# Substitutions in a minibinder against a Eubacteriales HPt domain-containing protein

The target is an HPt domain-containing protein from Eubacteriales.

Target sequence: MVDFHKLRELGFDSENAKERFLGSEEFYFSCMKIYIRANDIAKLTELCRACDWENALECVHTMKGSTGNLALYGLYSHYSAMTDLFRSGEPLKAASLLPEAQEMEEKMRSAAGFYSAPEDV

Starting binder: DALIQAVLKTIDDNIAALRKKRRDNPGDRDIVATATRIIGQLESLQGWVQSVDYRERRQDAARRGLPPPQ

This is the structural model for those sequences.
């Protein structure tokens, strides 16, 4: 079950999502499951840790597109900023934005019910 | 993969329905513009889902020592 109130705190645009997903929560939730299962934030974390800036840029640019498709515009804006910093040759500045991205990804997973908390939402 | 296939079918069905709505209402500028915009958004979503599907199938093949999928 998806907690849309929590998603709105992460910049979820419910009007855009309703339009694109034709009002279907099940359709949106299925796409969200695909994003979470792909687990790109873990991949981005490892690439930044390895200082593999070329692949980190490719990964975060994909995440920018994915979060835009899910109308998660807080994450989209964050990954857009990271993408721009990588492209401008400032990979350490881009990587410095990773901890906040990790926090937002954890909040998104909690809102989508994939976090292993004892209580349901 | 049942999840990926269900999502891809839903995207295909929704694009088809929007194309029909656009064809059936050619004089309604709002319907034509809205359907065209949403079709473009669904096509972007479709491409992303297909890329995830391929990546997961490729990773599974590699884990099993098989050649990359087509």

All structures and binding effects here are computed predictions, not measurements.

## Thr36Asp

Binder Thr36, on helix 2, has no steady contact with the target. Following Thr36Asp, the design is predicted to bind about as tightly as the parent sequence (the best so far, here the starting binder). The aspartate makes no steady contact either, so its charge probably sits too far away to matter. The parent sequence stays.

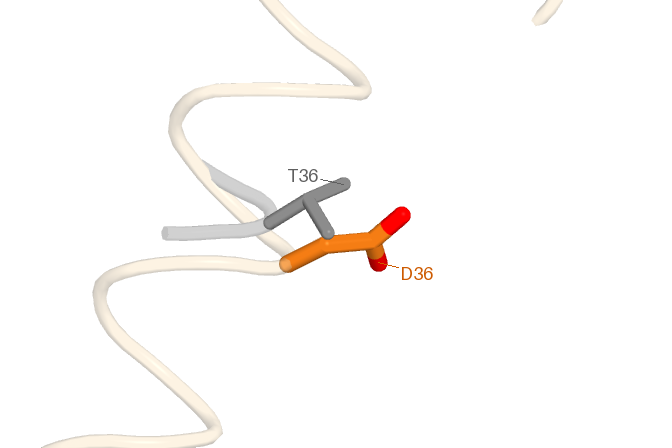
Thr36Asp, with the old side chain gray and the new one orange; target residues are blue in close-ups, but none is near enough to draw here. Here and below, any dashes link polar atoms that lie close in one sampled model; the description keeps to bonds found in a majority of the models.

## Ser44Asp

Ser44, on binder helix 2, hydrogen-bonds to target Asn69. With Ser44Asp on the binder, predicted affinity roughly matches the parent sequence. Aspartate only grazes Asn69, which suggests the hydrogen bond contributes little. Serine stays.

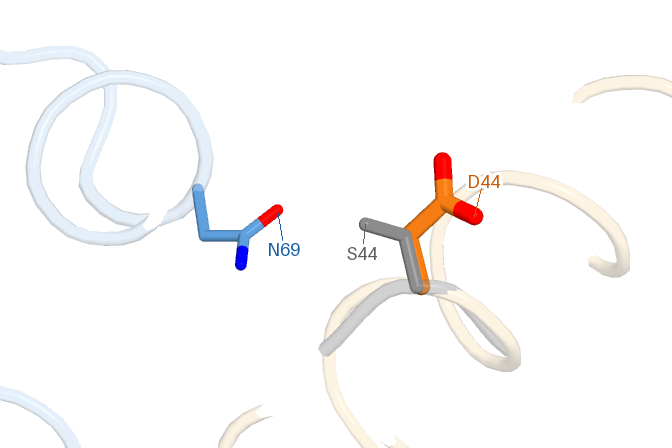
Ser44Asp with target Asn69.

## Gln41Asp

Gln41, on binder helix 2, rests against target Arg20. Gln41Asp is predicted to be binding-neutral. Aspartate keeps that contact and adds a salt bridge to Arg20, while binder Trp48 loses its hydrogen bond to target Ser66. The two changes may cancel, or the bridge may only repay the cost of pulling water off the charges. The substitution is dropped.

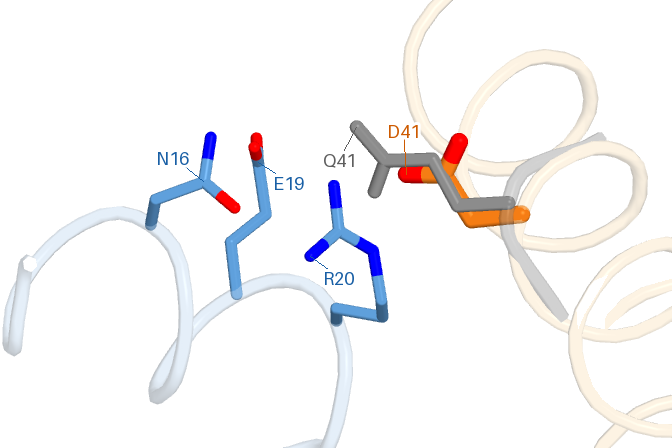
Gln41Asp with target Asn16, Glu19 and Arg20.

## Ile38Met + Leu45Glu

On binder helix 2, Ile38 touches target Glu19, and Leu45 nestles among target Phe21, Phe27, Cys31 and Asn69. The prediction flags this pair as probably far looser than the parent sequence.

Met38 contacts target Leu22 instead, and Glu45 retains only Phe21 and Asn69. A carboxylate in a largely nonpolar patch is a likely cause, since it gives up water without gaining a charged partner. Neither substitution is tested alone, though, and neither is kept.

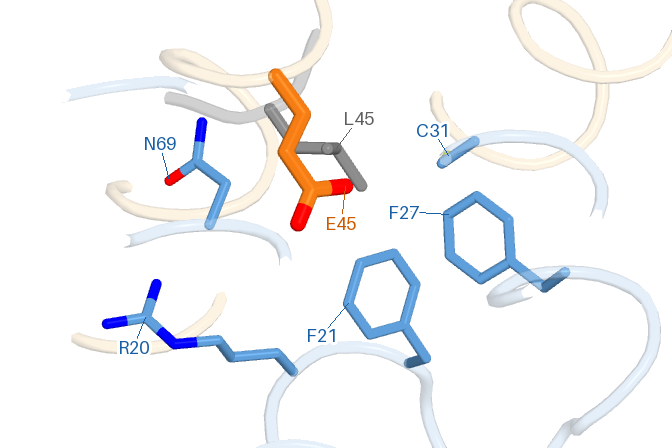
Leu45Glu with target Arg20, Phe21, Phe27, Cys31 and Asn69.

## Ile11Arg + Ile38Glu

Binder Ile11, on helix 1, leans on target Phe27, while binder Ile38 meets target Glu19. Following these substitutions, the binder is expected to bind far less tightly than the parent sequence.

No reliable bound arrangement emerges, so there are no new contacts to interpret. Arginine beside a nonpolar surface and glutamate beside another acid could each be costly. Both are discarded.

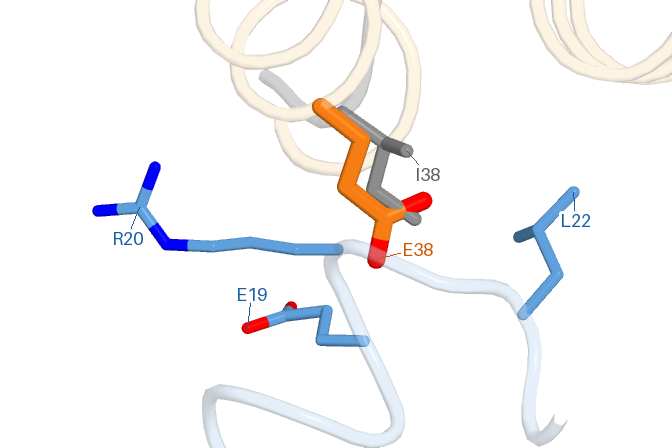
Ile38Glu with target Glu19, Arg20 and Leu22.

## Gln41Lys + Arg55Tyr

Binder Gln41 contacts target Arg20. Further along helix 2, Arg55 forms a salt bridge with target Asp40 but sits near the like charge of target Lys43. This variant's computed affinity is about level with the parent sequence.

Lys41 bridges to target Glu19 and stays against Arg20, adding a backbone hydrogen bond there. Tyr55 lies against Lys43 and gives up the Asp40 bridge. Trading one salt bridge for another may leave little net change, and the parent sequence stands.

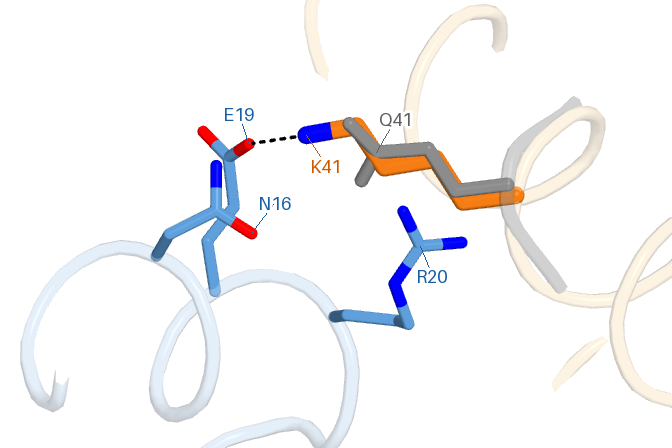
Gln41Lys with target Asn16, Glu19 and Arg20.

## Ile4Leu + Leu45Val

Ile4, on binder helix 1, touches target Ile34, and binder Leu45 reaches target Phe21, Phe27, Cys31 and Asn69. The pair is modelled as binding-neutral and is not adopted.

Leu4 still meets Ile34, but the shorter Val45 reaches only Asn69. The contacts do not explain why that loss is tolerated. It does suggest that lost packing alone cannot account for the result with Glu45.

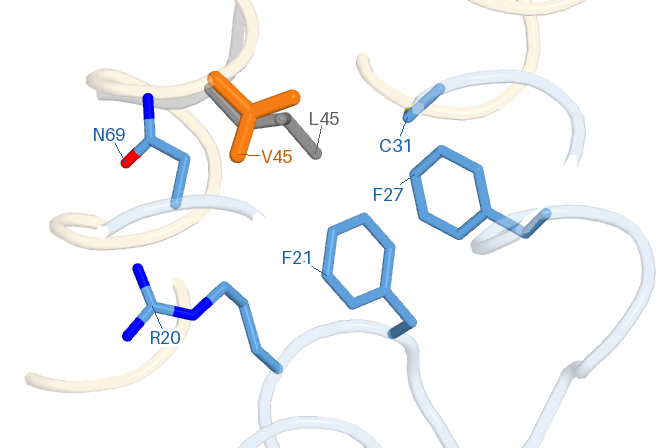
Leu45Val with target Arg20, Phe21, Phe27, Cys31 and Asn69.

## Arg55Val

This design changes only binder Arg55, which pairs with target Asp40 close to target Lys43. Arg55Val is flagged as probably indistinguishable from the parent sequence in predicted binding. Valine makes no lasting target contact, so an attraction and a repulsion disappear together and may offset each other. Arginine stays.

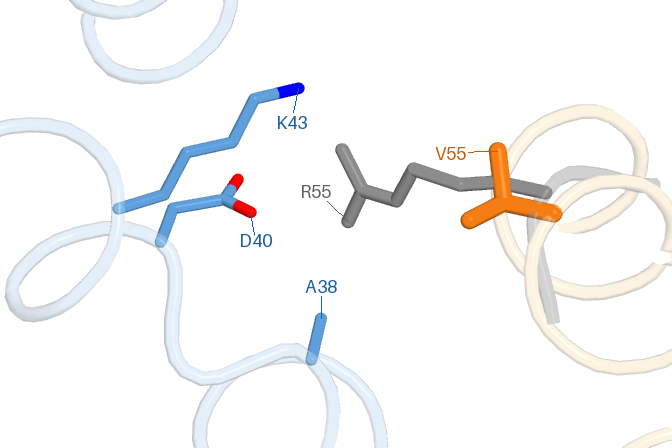
Arg55Val with target Ala38, Asp40 and Lys43.

## Arg55Asp + Glu56Thr

On binder helix 2, Arg55 and Glu56 form salt bridges with target Asp40 and Arg37, respectively. Following both substitutions, the design is predicted to bind about as well as the parent sequence. Neither new residue holds a target contact, suggesting that these two bridges are dispensable. The parent sequence is unchanged.

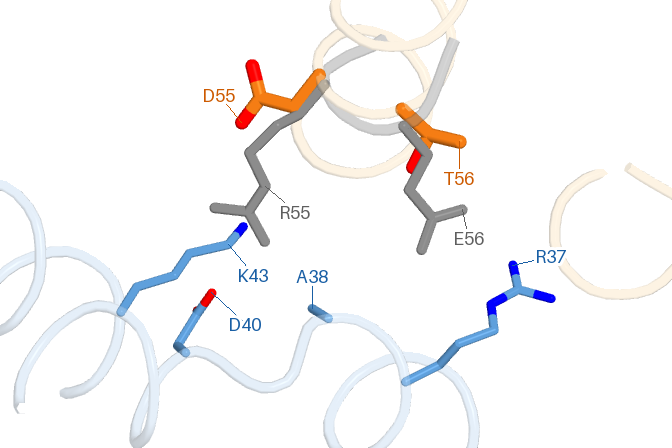
Arg55Asp + Glu56Thr with target Arg37, Ala38, Asp40 and Lys43.

## Thr34Lys

Binder Thr34, on helix 2, just brushes target Glu19. With Thr34Lys, modelled affinity stays close to the parent sequence. Lysine could in principle pair with that glutamate, but it too makes only glancing contact, which probably explains the result. It is not kept.

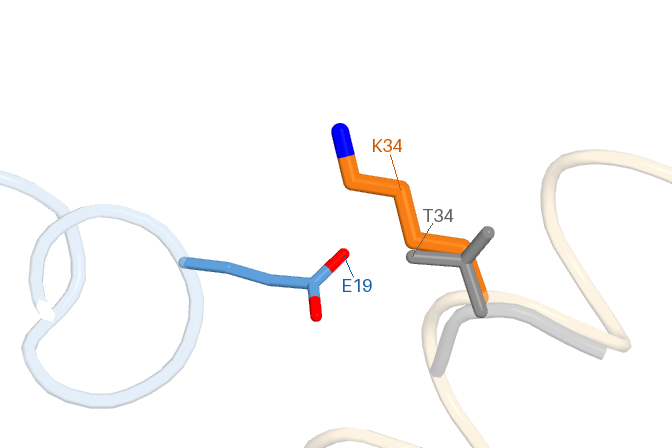
Thr34Lys with target Glu19.

## Asp1Trp

Asp1, in the loop at the binder's N-terminus, forms a salt bridge with target Arg37. Asp1Trp is a predicted loss for binding relative to the parent sequence.

Tryptophan hardly reaches the arginine, and binder Val49 also loses contact with target Ile34. The aspartate may help seat this end of the binder, although the bulk of tryptophan could also be responsible. Asp1 is retained.

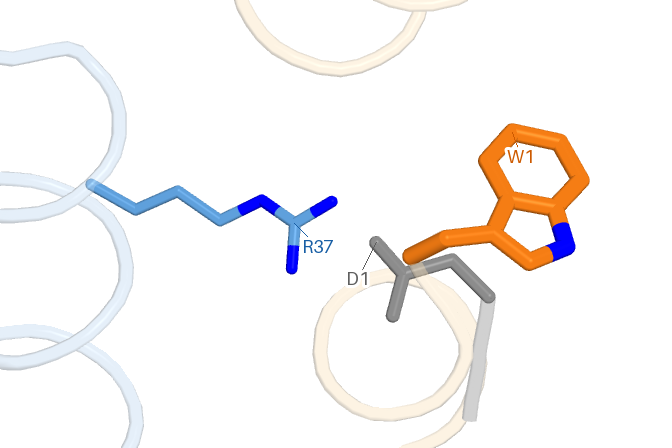
Asp1Trp with target Arg37.

## Gln41Arg + Arg55Glu

Binder Gln41 lies against target Arg20, and binder Arg55 sits by target Asp40 and Lys43. The prediction flags this pair as probably no different from the parent sequence.

Arg41 gains a salt bridge to target Glu19 but presses against the like-charged Arg20, and binder Ile38 loses its Glu19 contact. Glu55 only skims Lys43. With an acid and a base side by side on the target, either charge at binder position 41 may bring offsetting effects. Neither substitution is kept.

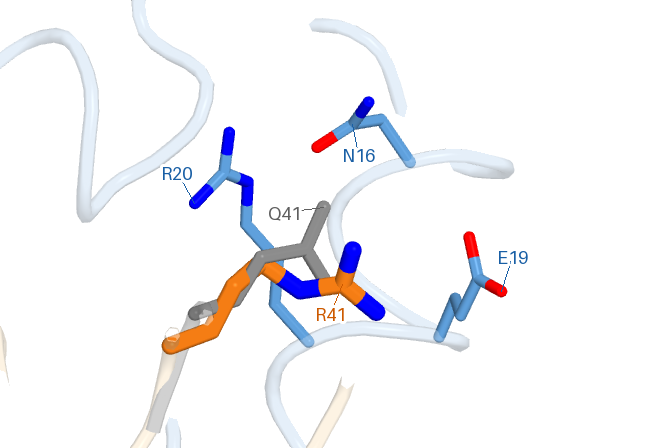
Gln41Arg with target Asn16, Glu19 and Arg20.

## Ile38Val + Leu42Ala

One turn apart on binder helix 2, Ile38 touches target Glu19 and Leu42 touches target Phe27. Following Ile38Val + Leu42Ala, the binder is predicted to bind more tightly, and this design becomes the parent sequence.

Val38 keeps the Glu19 contact, while Ala42 has no steady target partner, so the contacts do not explain the gain. Smaller side chains might let the helix settle more comfortably against the target, and alanine favors helix formation. Neither substitution can be credited alone.

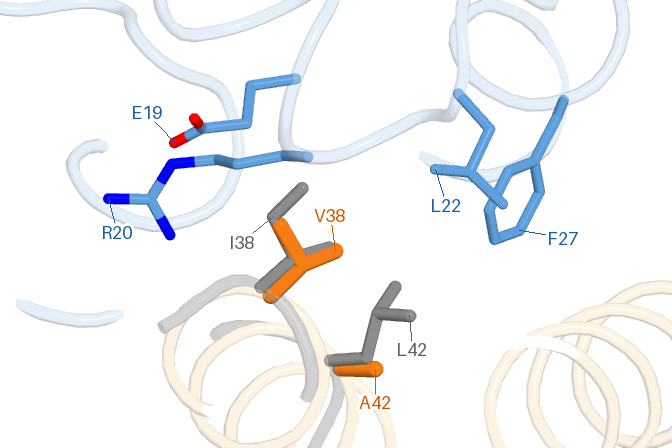
Ile38Val + Leu42Ala with target Glu19, Arg20, Leu22 and Phe27.

## Gln41Tyr

In the new parent sequence, binder Gln41 still rests on target Arg20. With Gln41Tyr on the binder, predicted affinity increases, and the substitution joins the parent sequence.

Tyrosine lies across both Glu19 and Arg20 of the target. Elsewhere, binder Val7 picks up target Cys31, and binder Trp48 loses its hydrogen bond to target Ser66. The broad, neutral ring probably covers the aliphatic parts of both charged residues without the costs of another charge. That fits the lack of gain from Asp, Lys and Arg, although those come from the earlier parent sequence.

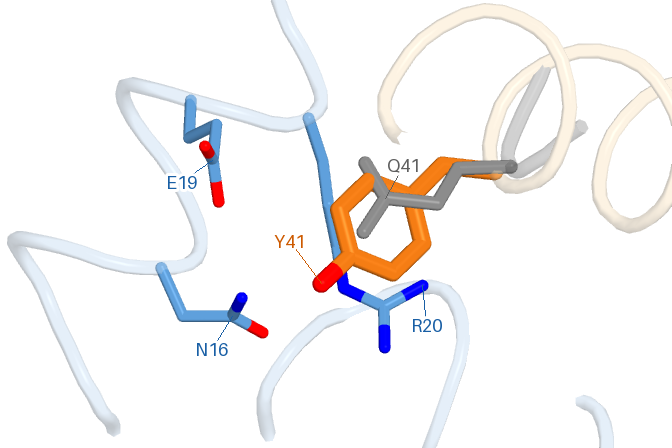
Gln41Tyr with target Asn16, Glu19 and Arg20.

## Thr10Ser

Thr10, on binder helix 1, contacts target Phe27. Thr10Ser is computed to be binding-neutral against the updated parent sequence. Serine still reaches the ring, so threonine's extra methyl group appears unimportant. Threonine stays.

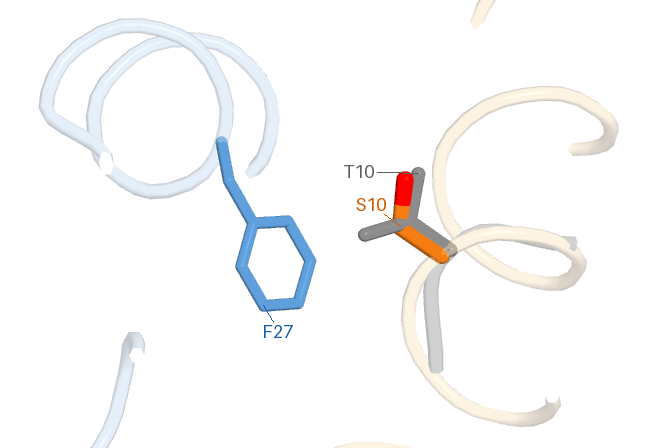
Thr10Ser with target Phe27.

## Asn14Met

Asn14, also on binder helix 1, sits against target Leu22. Asn14Met is flagged as probably on a par with the parent sequence in predicted affinity. Methionine keeps Leu22 and extends to target Phe27, but the added contact may only repay the cost of ordering a flexible side chain. It is not carried forward.

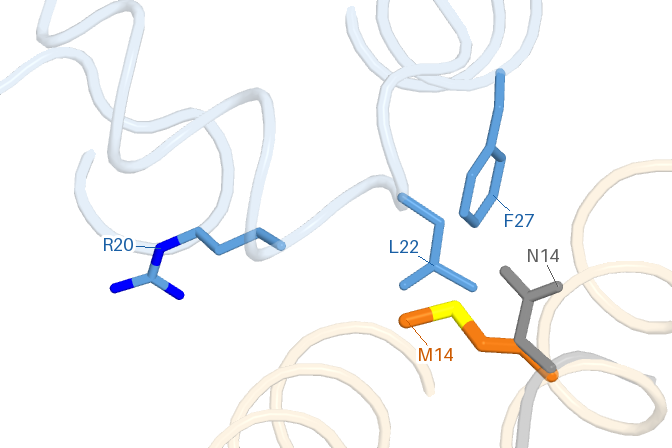
Asn14Met with target Arg20, Leu22 and Phe27.

## Gln59Met

Gln59, late in binder helix 2, makes marginal contact with target Lys43. Following Gln59Met, the design is expected to bind about as tightly as the parent sequence. Methionine finds no steady partner, consistent with a position at the fringe of the interface. Glutamine stays.

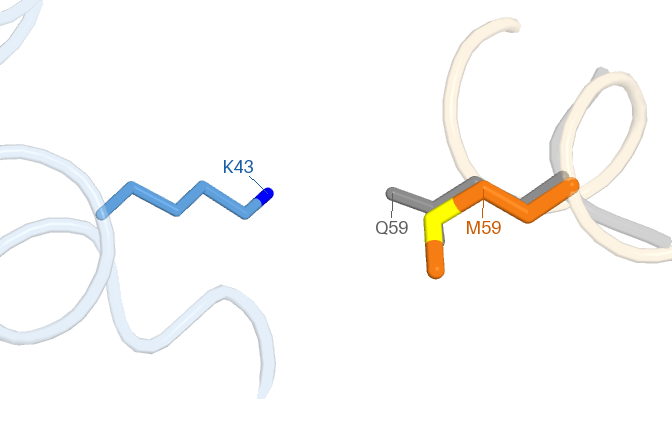
Gln59Met with target Lys43.

## Leu45Tyr + Arg55Gly

Binder Leu45 sits among target Phe21, Phe27, Cys31 and Asn69, and binder Arg55 pairs with target Asp40. This variant's predicted affinity falls far below the parent sequence, and it is discarded.

Tyr45 keeps Phe21 and Asn69 but exchanges Phe27 and Cys31 for target Arg20, while Gly55 has no steady contact. Binder Val38 gains target Leu22 and binder Val7 loses target Cys31, hinting at a shifted fit. Tyrosine may be too large or polar for this site, and position 55 tolerates several other residues. However, glycine can destabilize a helix, so either substitution could contribute.

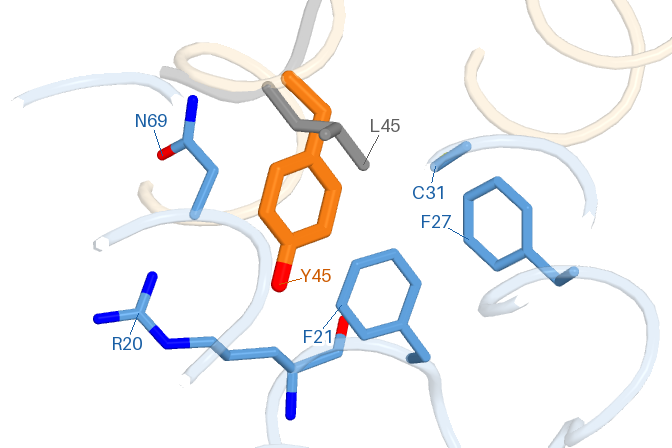
Leu45Tyr with target Arg20, Phe21, Phe27, Cys31 and Asn69.

## Ile38Val + Gln41Tyr + Leu42Ala

The best design overall carries these three substitutions. It is predicted to bind far better than the starting binder, with a confidently modelled interface.

Final binder: DALIQAVLKTIDDNIAALRKKRRDNPGDRDIVATATRVIGYAESLQGWVQSVDYRERRQDAARRGLPPPQ

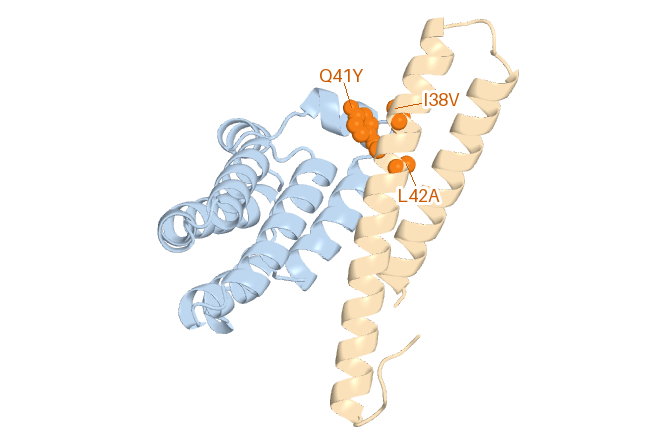
The whole final complex, with the target pale blue, the binder pale orange, and the Ile38Val + Gln41Tyr + Leu42Ala side chains as orange spheres.

## What this target wants from a binder

The predictions favor a largely nonpolar face built from two helices. Binder Leu3, Ile4, Val7, Trp48, Val49 and Val52 gather around target Ile34, while binder Thr10, Ile11 and Leu45 meet target Phe27. Several of these positions are never varied, so their importance is inferred from contacts alone.

At binder position 45, the predictions favor a modest aliphatic side chain: leucine, with valine tolerated alongside Ile4Leu. They also favor the smaller Val38 and Ala42 as a pair, a neutral aromatic Tyr41 over target Glu19 and Arg20, and an acidic Asp1 rather than tryptophan near target Arg37.

The combinations to avoid are Ile38Met + Leu45Glu, Ile11Arg + Ile38Glu and Leu45Tyr + Arg55Gly, each of which puts charge or bulk into the nonpolar face. The substitutions at binder positions 10, 14, 34, 36, 44, 56 and 59, and most at 55, leave predicted binding about the same. New salt bridges at position 41 bring no predicted gain either, suggesting that fit matters more on this surface than additional charge pairs.